Optimizing an antibody Fv against a bacterial DUF4258 domain-containing protein

The target is a DUF4258 domain-containing protein from Bacteria: MVVRFHPHAREKMAERGATEDEVSASVKQGERFPARFGRSGFRRNFPFDREWRGKHYKSKQVETYAVREGDEWLVITVITRYF
The starting antibody, heavy and light variable domains: VH: QVQLVQSGAEVKKPGASVKVSCKASGYSITDYAMVWVRQAPGQGLEWMGDLEPEDAKTFYSENFKGRVTMTRDTSTSTVYMELSSLRSEDTAVYYCARFDGRTWAMDHWGQGTLVTVSS VL: DIQMTQSPSSLSASVGDRVTITCQASQDVDNNLSWYQQKPGKAPKLLIYYAKFLYDGVPSRFSGSGSGQDYTLTISSLQPEDFATYYCLQTYSDPLTFGQGTKLEIK

The two are predicted to dock like this:
């Protein structure tokens, strides 16, 4: 399965600290749920146990929104949560 | 190549219903949401609701208080918006527009359908 | 509901001018904002999506910027065909809400 990234998604990934590997794993192995306007959502937690913007967190959740293009996924945006 | 062609203008009396059609070509209506937007004369744009692509689930603006119904017919590639209990303030141009999950925007619009409600 | 306030409501400008139209959201919309152009008697036309990406076929004199609550549409060198009303739309949350529009007139 191929996962591709829209330029908007790449900007949000950099801003929110989500890596390509984490986003791809959320699509391939995460919890899938329906989203608005023909998107699919994907959610997965990752061990983190390090600092993000001056605070220490044990875990990171990556929530990925993508559209299906044949056998591929185009990632449009991501949300991260640190806890 | 994407084209949305709407049904013609309608004149209605208060209390009647109107059903506007939007025929899509150049893509599958099961792949993109269809949004309905209206514009009263000299006024701005108002979201009425939309119909989701895969399962045809609908989301409606509260401003229409259960008066709007959106449906589709995949065999004719046509989406419909029906507005009931018409009032004079429902006089407007009604647009259908394709919503693209990639751009997160309405990338193609129908030509509009004028609905005039007068007593 | 998220309120979208455009400024100015109308303006007059000359061909060749740089024109700036702003859109302020009542809360952060996280770049879930698009810009549309509408000419009299015509349907709106998509110009900018996700606050700053130019839609295919739109002239490069159009650009978008901003983040959070504050967004801007810029026309770098106004052309006679840019005579229209411009709308922003937030798509962050339901209900989807448009700005009230900015009417651009050529002097």
């Amino acid at each position: 399965m191929v996962v591709r990234f829209h330029p908007h998604a790449r900007e949000k990934m950099a801003e929110r600290g989500a890596t390509e590997d984490e986003v791809s794993a959320s699509v391939k192995q995460g919890e899938r749920f329906p989203a608005r306007f023909g998107r699919s959502g994907f959610r997965r937690n990752f061990p983190f146990d390090r600092e993000w913007r001056g605070k220490h967190y044990k875990s990171k959740q990556v929530e990925t929104y993508a559209v299906r293009e044949g056998d591929e996924w185009l990632v449009i945006t991501v949300i991260t949560r640190y806890f | 190549q994407v084209q949305l062609v709407q049904s013609g203008a309608e004149v209605k009396k208060p209390g009647a219903s109107v059903k506007v059609s939007c025929k899509a070509s150049g893509y599958s209506i099961t792949d993109y949401a269809m949004v309905w937007v209206r514009q009263a004369p000299g006024q701005g744009l108002e979201w009425m609701g939309d119909l989701e692509p895969e399962d045809a689930k609908t989301f409606y603006s509260e401003n229409f208080k259960g008066r709007v119904t959106m449906t589709r017919d995949t065999s004719t590639s046509t989406v419909y918006m029906e507005l009931s209990s018409l009032r004079s303030e429902d006089t407007a141009v009604y647009y259908c527009a394709r919503f693209d999950g990639r751009t997160w925007a309405m990338d193609h619009w129908g030509q509009g359908t004028l609905v005039t409600v007068s007593s | 509901d998220i309120q979208m306030t455009q400024s100015p409501s109308s303006l007059s400008a000359s061909v060749g001018d740089r024109v700036t139209i702003t859109c302020q959201a009542s809360q952060d919309v996280d770049n879930n904002l698009s810009w549309y152009q509408q000419k009299p008697g015509k349907a709106p036309k998509l110009l900018i999506y996700y606050a700053k990406f130019l839609y295919d076929g739109v002239p490069s004199r159009f650009s978008g910027s901003g983040s959070g609550q504050d967004y801007t549409l810029t026309i770098s060198s106004l052309q006679p065909e840019d005579f229209a009303t411009y709308y922003c739309l937030q798509t962050y949350s339901d209900p989807l809400t448009f700005g009230q529009g900015t009417k651009l007139e050529i002097k």

Every structure and every binding outcome described here is computed; none has been measured. Residues are numbered sequentially along each chain as shown, not by an antibody numbering scheme.

The first step makes two heavy-chain substitutions in CDR-H2, D to E at position 50 and F to W at position 59. Computed binding goes down, so the baseline stays as it was. In the baseline, heavy D50 forms a salt bridge with target R36 and touches target F37, while heavy F59 lies against R36. Both replacements keep these contacts, but heavy W104 loses its contact with R36. Perhaps the larger side chains disturb a region that is already well filled; the pair does not show which one matters.

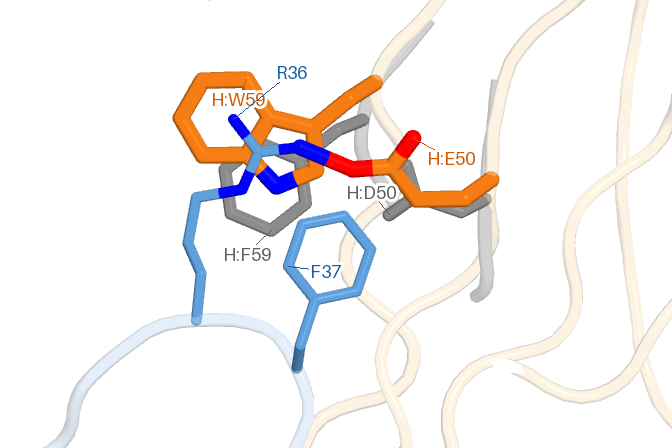
Heavy D50E and F59W near target R36 and F37, with the old side chains in gray, the new ones in orange and the target's residues in blue. Throughout, dashed lines are the polar contacts of just the one model drawn; a bond that most other predictions lack is treated as absent in the text.

Next comes a light-chain substitution in CDR-L1, N to W at position 31. Computed binding falls, and the baseline is kept. Light N31 hydrogen-bonds to target K12. The tryptophan instead rests against target H8, E11 and K12, touching more of the surface but giving up the hydrogen bond. A likely reason is that a bulky aromatic ring is a poor trade for a polar group among charged and polar neighbors.

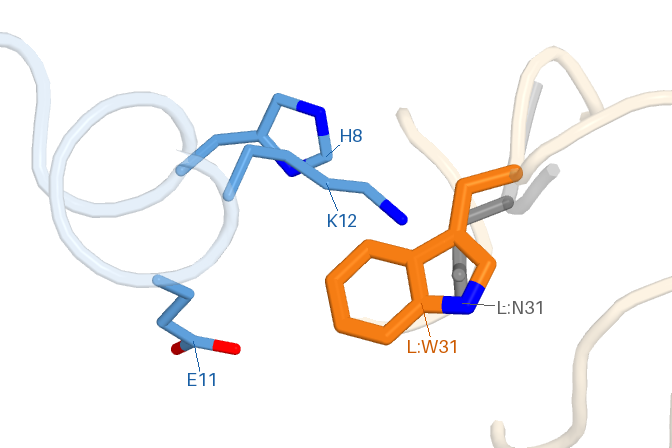
Light N31W beside target H8, E11 and K12.

The following step pairs F to D at heavy position 99, in CDR-H3, with N to K at light position 31. The pair is predicted to bind worse than the baseline and is not carried forward. Heavy F99 meets target F37 ring to ring, and although D99 still touches F37, it is small and charged. Light K31 has only slight contact with target K12, and two positive lysines would not be expected to attract each other. Either change could be at fault. New contacts elsewhere, including light L96 against F37, do not make up for the loss.

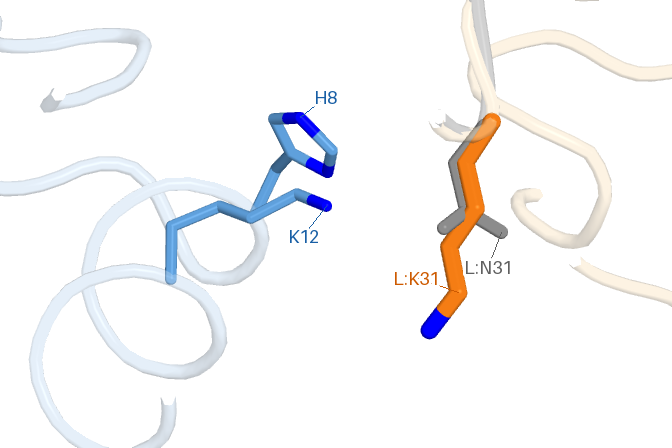
Light N31K beside target H8 and K12.

Attention moves to CDR-H2, with E to I at heavy position 52. This lowers computed binding, leaving the baseline in place. Heavy E52 forms a salt bridge with target R36, and its side chain hydrogen-bonds to the backbone of target F37. Isoleucine retains only marginal contact with either residue. The probable cause is simple: an uncharged, greasy side chain cannot pair with an arginine or supply that hydrogen bond.

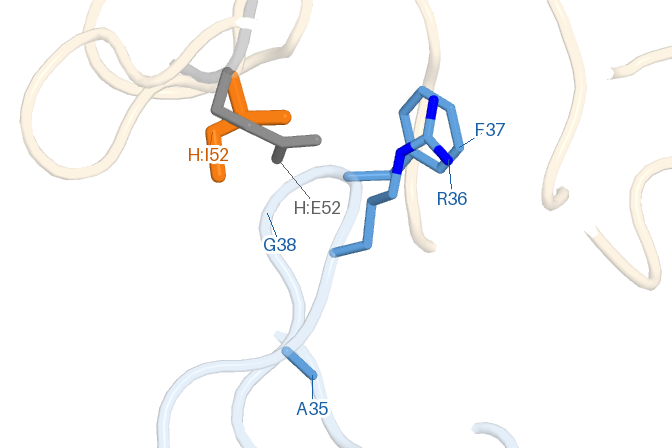
Heavy E52I near target A35, R36, F37 and G38.

The light chain is next, with Y to N at position 50 in CDR-L2. Here too computed binding goes down, and the substitution is dropped. Light Y50 touches target H8 and I76 and hydrogen-bonds to target R39. Asparagine keeps only the contact with H8. It is much smaller and has no aromatic ring, which may be why it cannot replace what the tyrosine does.

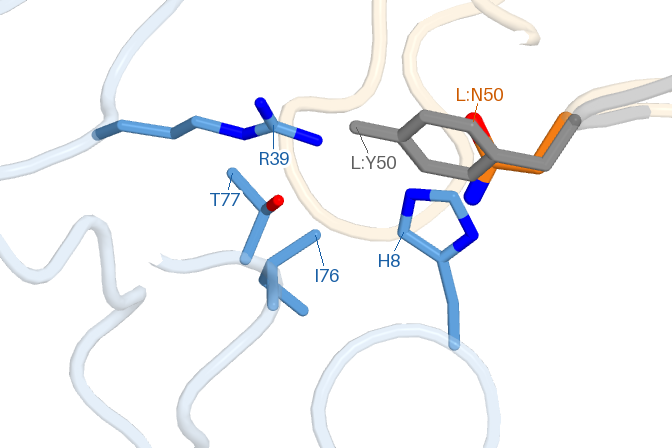
Light Y50N near target H8, R39, I76 and T77.

In CDR-H3, G becomes N at heavy position 101. Computed binding stays about level, so the baseline does not change. The glycine's own backbone hydrogen-bonds to target R39, and N101 preserves that bond. Its new side chain adds a hydrogen bond to the backbone of F37 and touches F37, R39 and V67 on the target. These extra contacts bring no predicted gain, and the model does not show what offsets them.

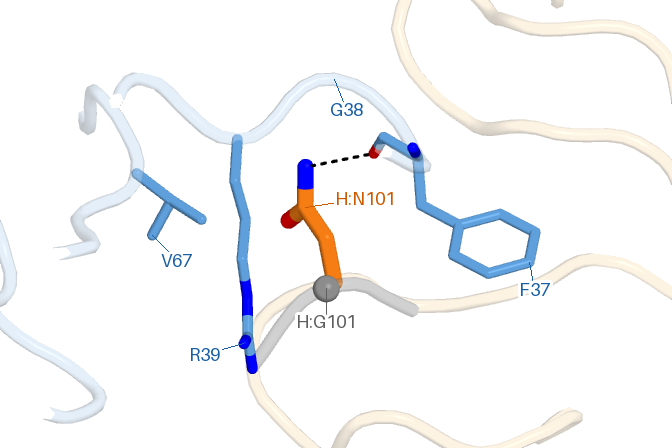
Heavy G101N near target F37, G38, R39 and V67.

Heavy position 52 is tried again, this time E to L. The prediction is again worse than the baseline, which stands. Leucine rests against target F37 but loses both the salt bridge with R36 and the hydrogen bond to the F37 backbone. As with isoleucine, the likely problem is that a greasy side chain leaves the arginine's charge unanswered, even where it finds a hydrophobic neighbor.

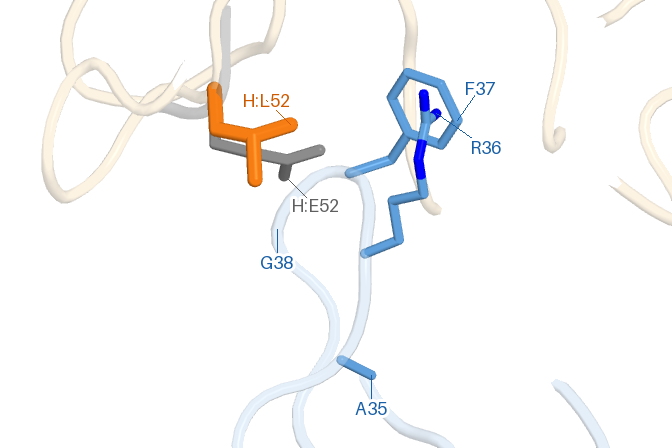
Heavy E52L near target A35, R36, F37 and G38.

Two heavy-chain substitutions follow together, E to D at position 52 and G to F at position 101. Computed binding drops sharply, and the baseline is retained. The model cannot place either new residue reliably, so the replacement contacts cannot be read. Phenylalanine is far bulkier than glycine and may not fit where G101 sits close to R39, but the shortened acid at position 52 could also contribute. The blame cannot be divided.

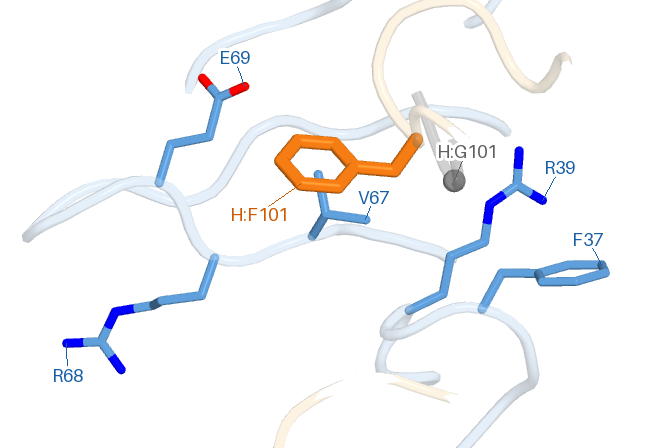
Heavy G101F near target F37, R39, V67, R68 and E69.

Back in CDR-L2, the light chain takes Y to R at position 50. Computed binding is roughly unchanged, and the baseline holds. Arginine still touches target H8 but loses the contact with I76 and the hydrogen bond to R39, and it now sits near R39 with the same positive charge. Light F53 also loses touch with target P7. On contacts alone this should look worse than a tie, so the model leaves the result unexplained.

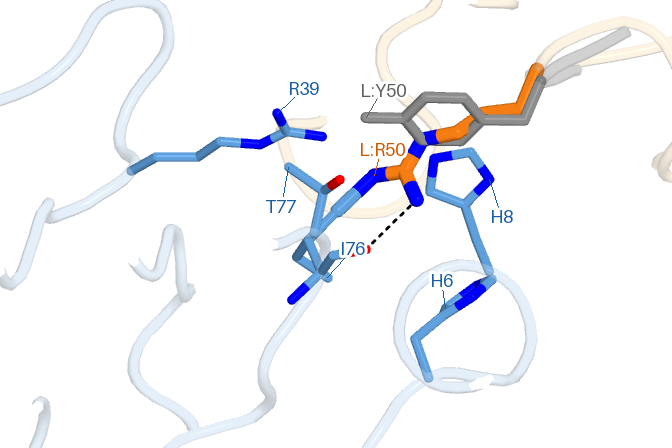
Light Y50R near target H6, H8, R39, I76 and T77.

The next substitution is D to T at light position 94, in CDR-L3. It makes little difference to computed binding and is not adopted. Light D94 forms a salt bridge with target R36, whereas threonine only grazes that residue. The likely reason that so little is lost is that R36 still has acidic partners in heavy D50 and E52.

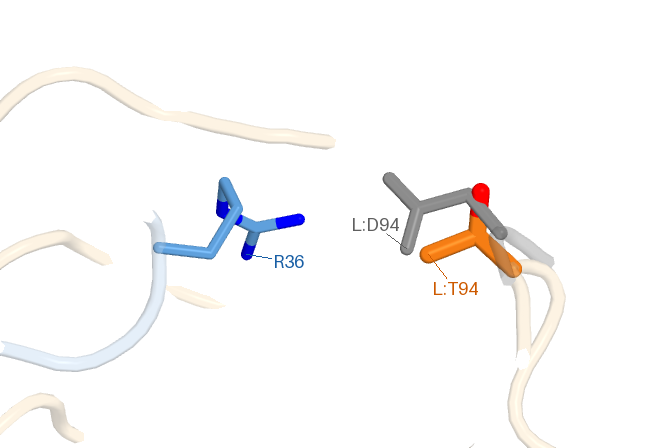
Light D94T beside target R36.

At light position 53, in CDR-L2, F becomes Y. Computed binding again comes out about even, and the baseline remains. Light F53 lies against target P7 and H8. Tyrosine keeps H8, lets go of P7 and gains a hydrogen bond to target E11. One plausible reading is that the new polar contact and the lost hydrophobic one roughly cancel.

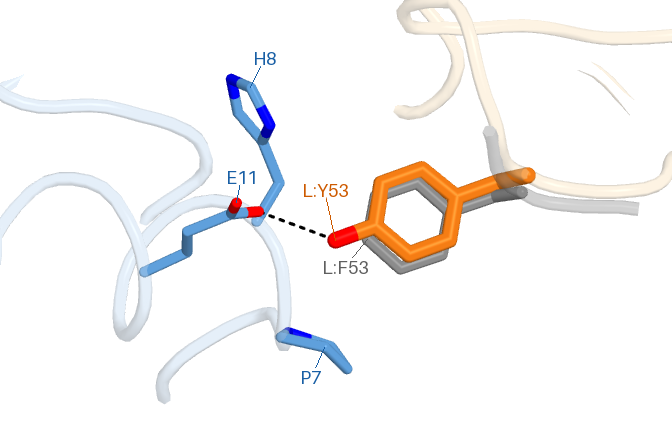
Light F53Y near target P7, H8 and E11.

Two light-chain substitutions come together now, Y to R at position 49 in the framework and L to F at position 96 in CDR-L3. The computed result is worse, and neither is carried forward. Position 49 has only faint contact with target H6 before and after. Light L96 starts at the edge of target F37, while F96 presses against both R36 and F37. More contact does not help here, and heavy W104 loses its hold on R36. The contacts do not settle why, nor which substitution is responsible.

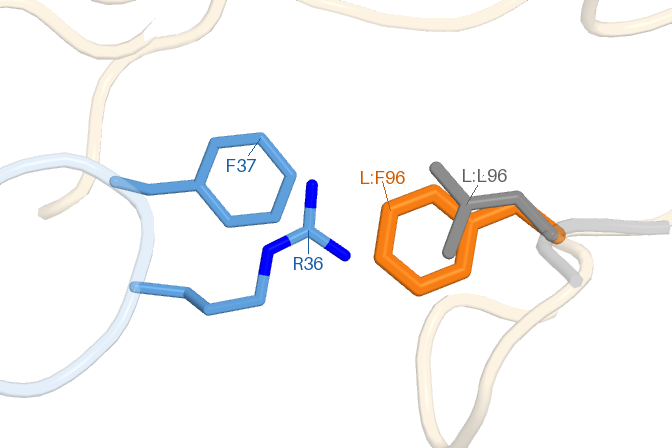
Light L96F near target R36 and F37.

The heavy chain then takes E to D at position 52 and F to W at position 99. Computed binding goes down once more, and the baseline is unchanged. Tryptophan still meets target F37, but D52 is left with only weak contact with R36 and F37, losing its salt bridge and hydrogen bond. Aspartate has the right charge but is one carbon shorter, which may leave it out of reach. Since both positions changed, that remains a suspicion.

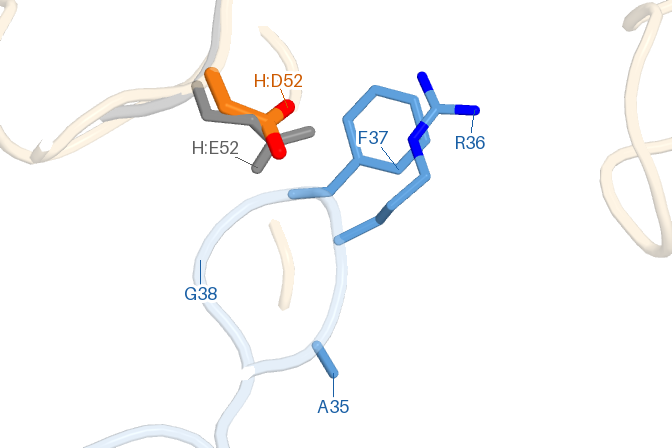
Heavy E52D near target A35, R36, F37 and G38.

The next step joins W to Y at heavy position 104, in CDR-H3, with D to S at light position 94. Computed binding goes up, and this pair becomes the new baseline. Heavy W104 touches target R36, F37 and R39; tyrosine keeps F37 and R39 but not R36. Light S94 replaces the salt bridge to R36 with a hydrogen bond. The contacts look slightly poorer, so they do not explain the gain. Threonine alone at position 94 made little difference, which hints that the tyrosine matters, but neither substitution has been tested by itself.

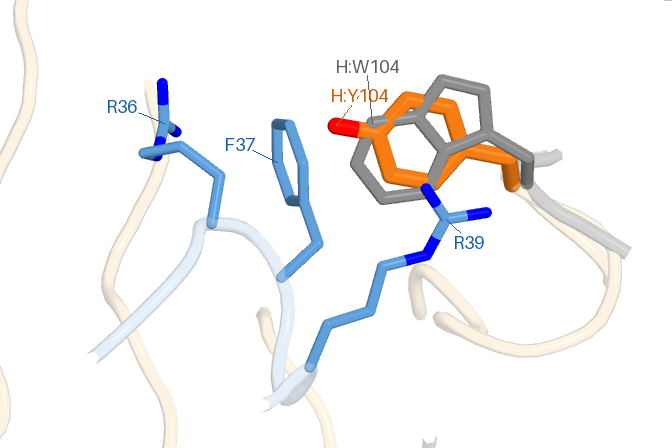
Heavy W104Y near target R36, F37 and R39.

On this new baseline, light position 31 goes from N to Q. Computed binding goes up again, and the substitution is carried forward. In the updated baseline N31 has only loose contact with target H8 and K12, while Q31 forms a hydrogen bond to K12. Glutamine carries the same amide group on a side chain one carbon longer, and that extra reach probably helps.

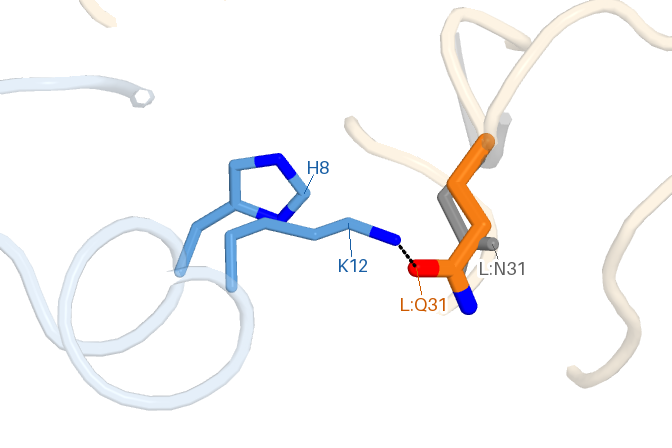
Light N31Q beside target H8 and K12.

This last design is the best overall, with computed binding far above the starting design. It carries heavy W104Y, light D94S and light N31Q: VH: QVQLVQSGAEVKKPGASVKVSCKASGYSITDYAMVWVRQAPGQGLEWMGDLEPEDAKTFYSENFKGRVTMTRDTSTSTVYMELSSLRSEDTAVYYCARFDGRTYAMDHWGQGTLVTVSS VL: DIQMTQSPSSLSASVGDRVTITCQASQDVDQNLSWYQQKPGKAPKLLIYYAKFLYDGVPSRFSGSGSGQDYTLTISSLQPEDFATYYCLQTYSSPLTFGQGTKLEIK

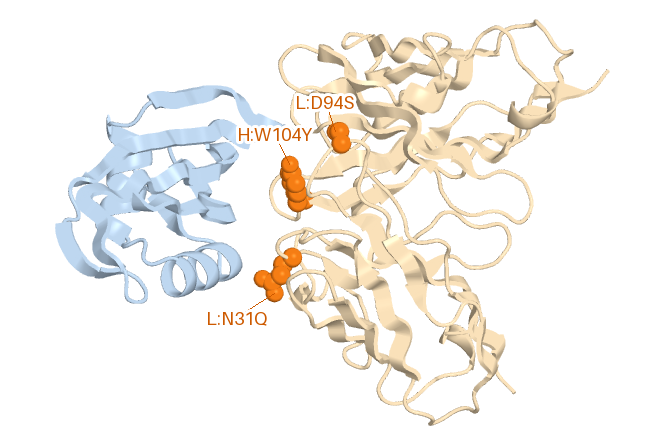
The whole final complex, with the target in pale blue, the binder in pale orange and the side chains that differ from the start as orange spheres.

Taken together, the predictions favor a binder built around target R36 and F37. Heavy position 52 wants glutamate: isoleucine and leucine both lower computed binding, and aspartate appears only in pairs that do worse. Heavy D50 and F59 also serve R36, and their joint enlargement is unfavorable. Heavy F99 gives F37 an aromatic partner; aspartate and tryptophan there both belong to losing pairs, so the case for phenylalanine is reasonable but not isolated.

Heavy position 104 appears to accept tyrosine well, and losing its contact with R36 is not harmful in itself. Heavy position 101 tolerates asparagine, while phenylalanine there is a risk. Light position 94 can do without its acid, at least while the heavy-chain acids remain.

Near target K12, light position 31 favors a polar, uncharged side chain long enough to reach it; tryptophan is unfavorable and lysine doubtful. Light position 50 does well with tyrosine, tolerates arginine and suffers with asparagine. Light position 53 accepts either phenylalanine or tyrosine. Heavy R102, which forms a salt bridge with target E69, and light D30 and K52, which pair with K12 and R16 and with E11, were never varied, so keeping them is prudent rather than proven. Above all, the predictions warn against trading a charged or polar partner for sheer bulk: extra contact alone often fails to raise computed binding.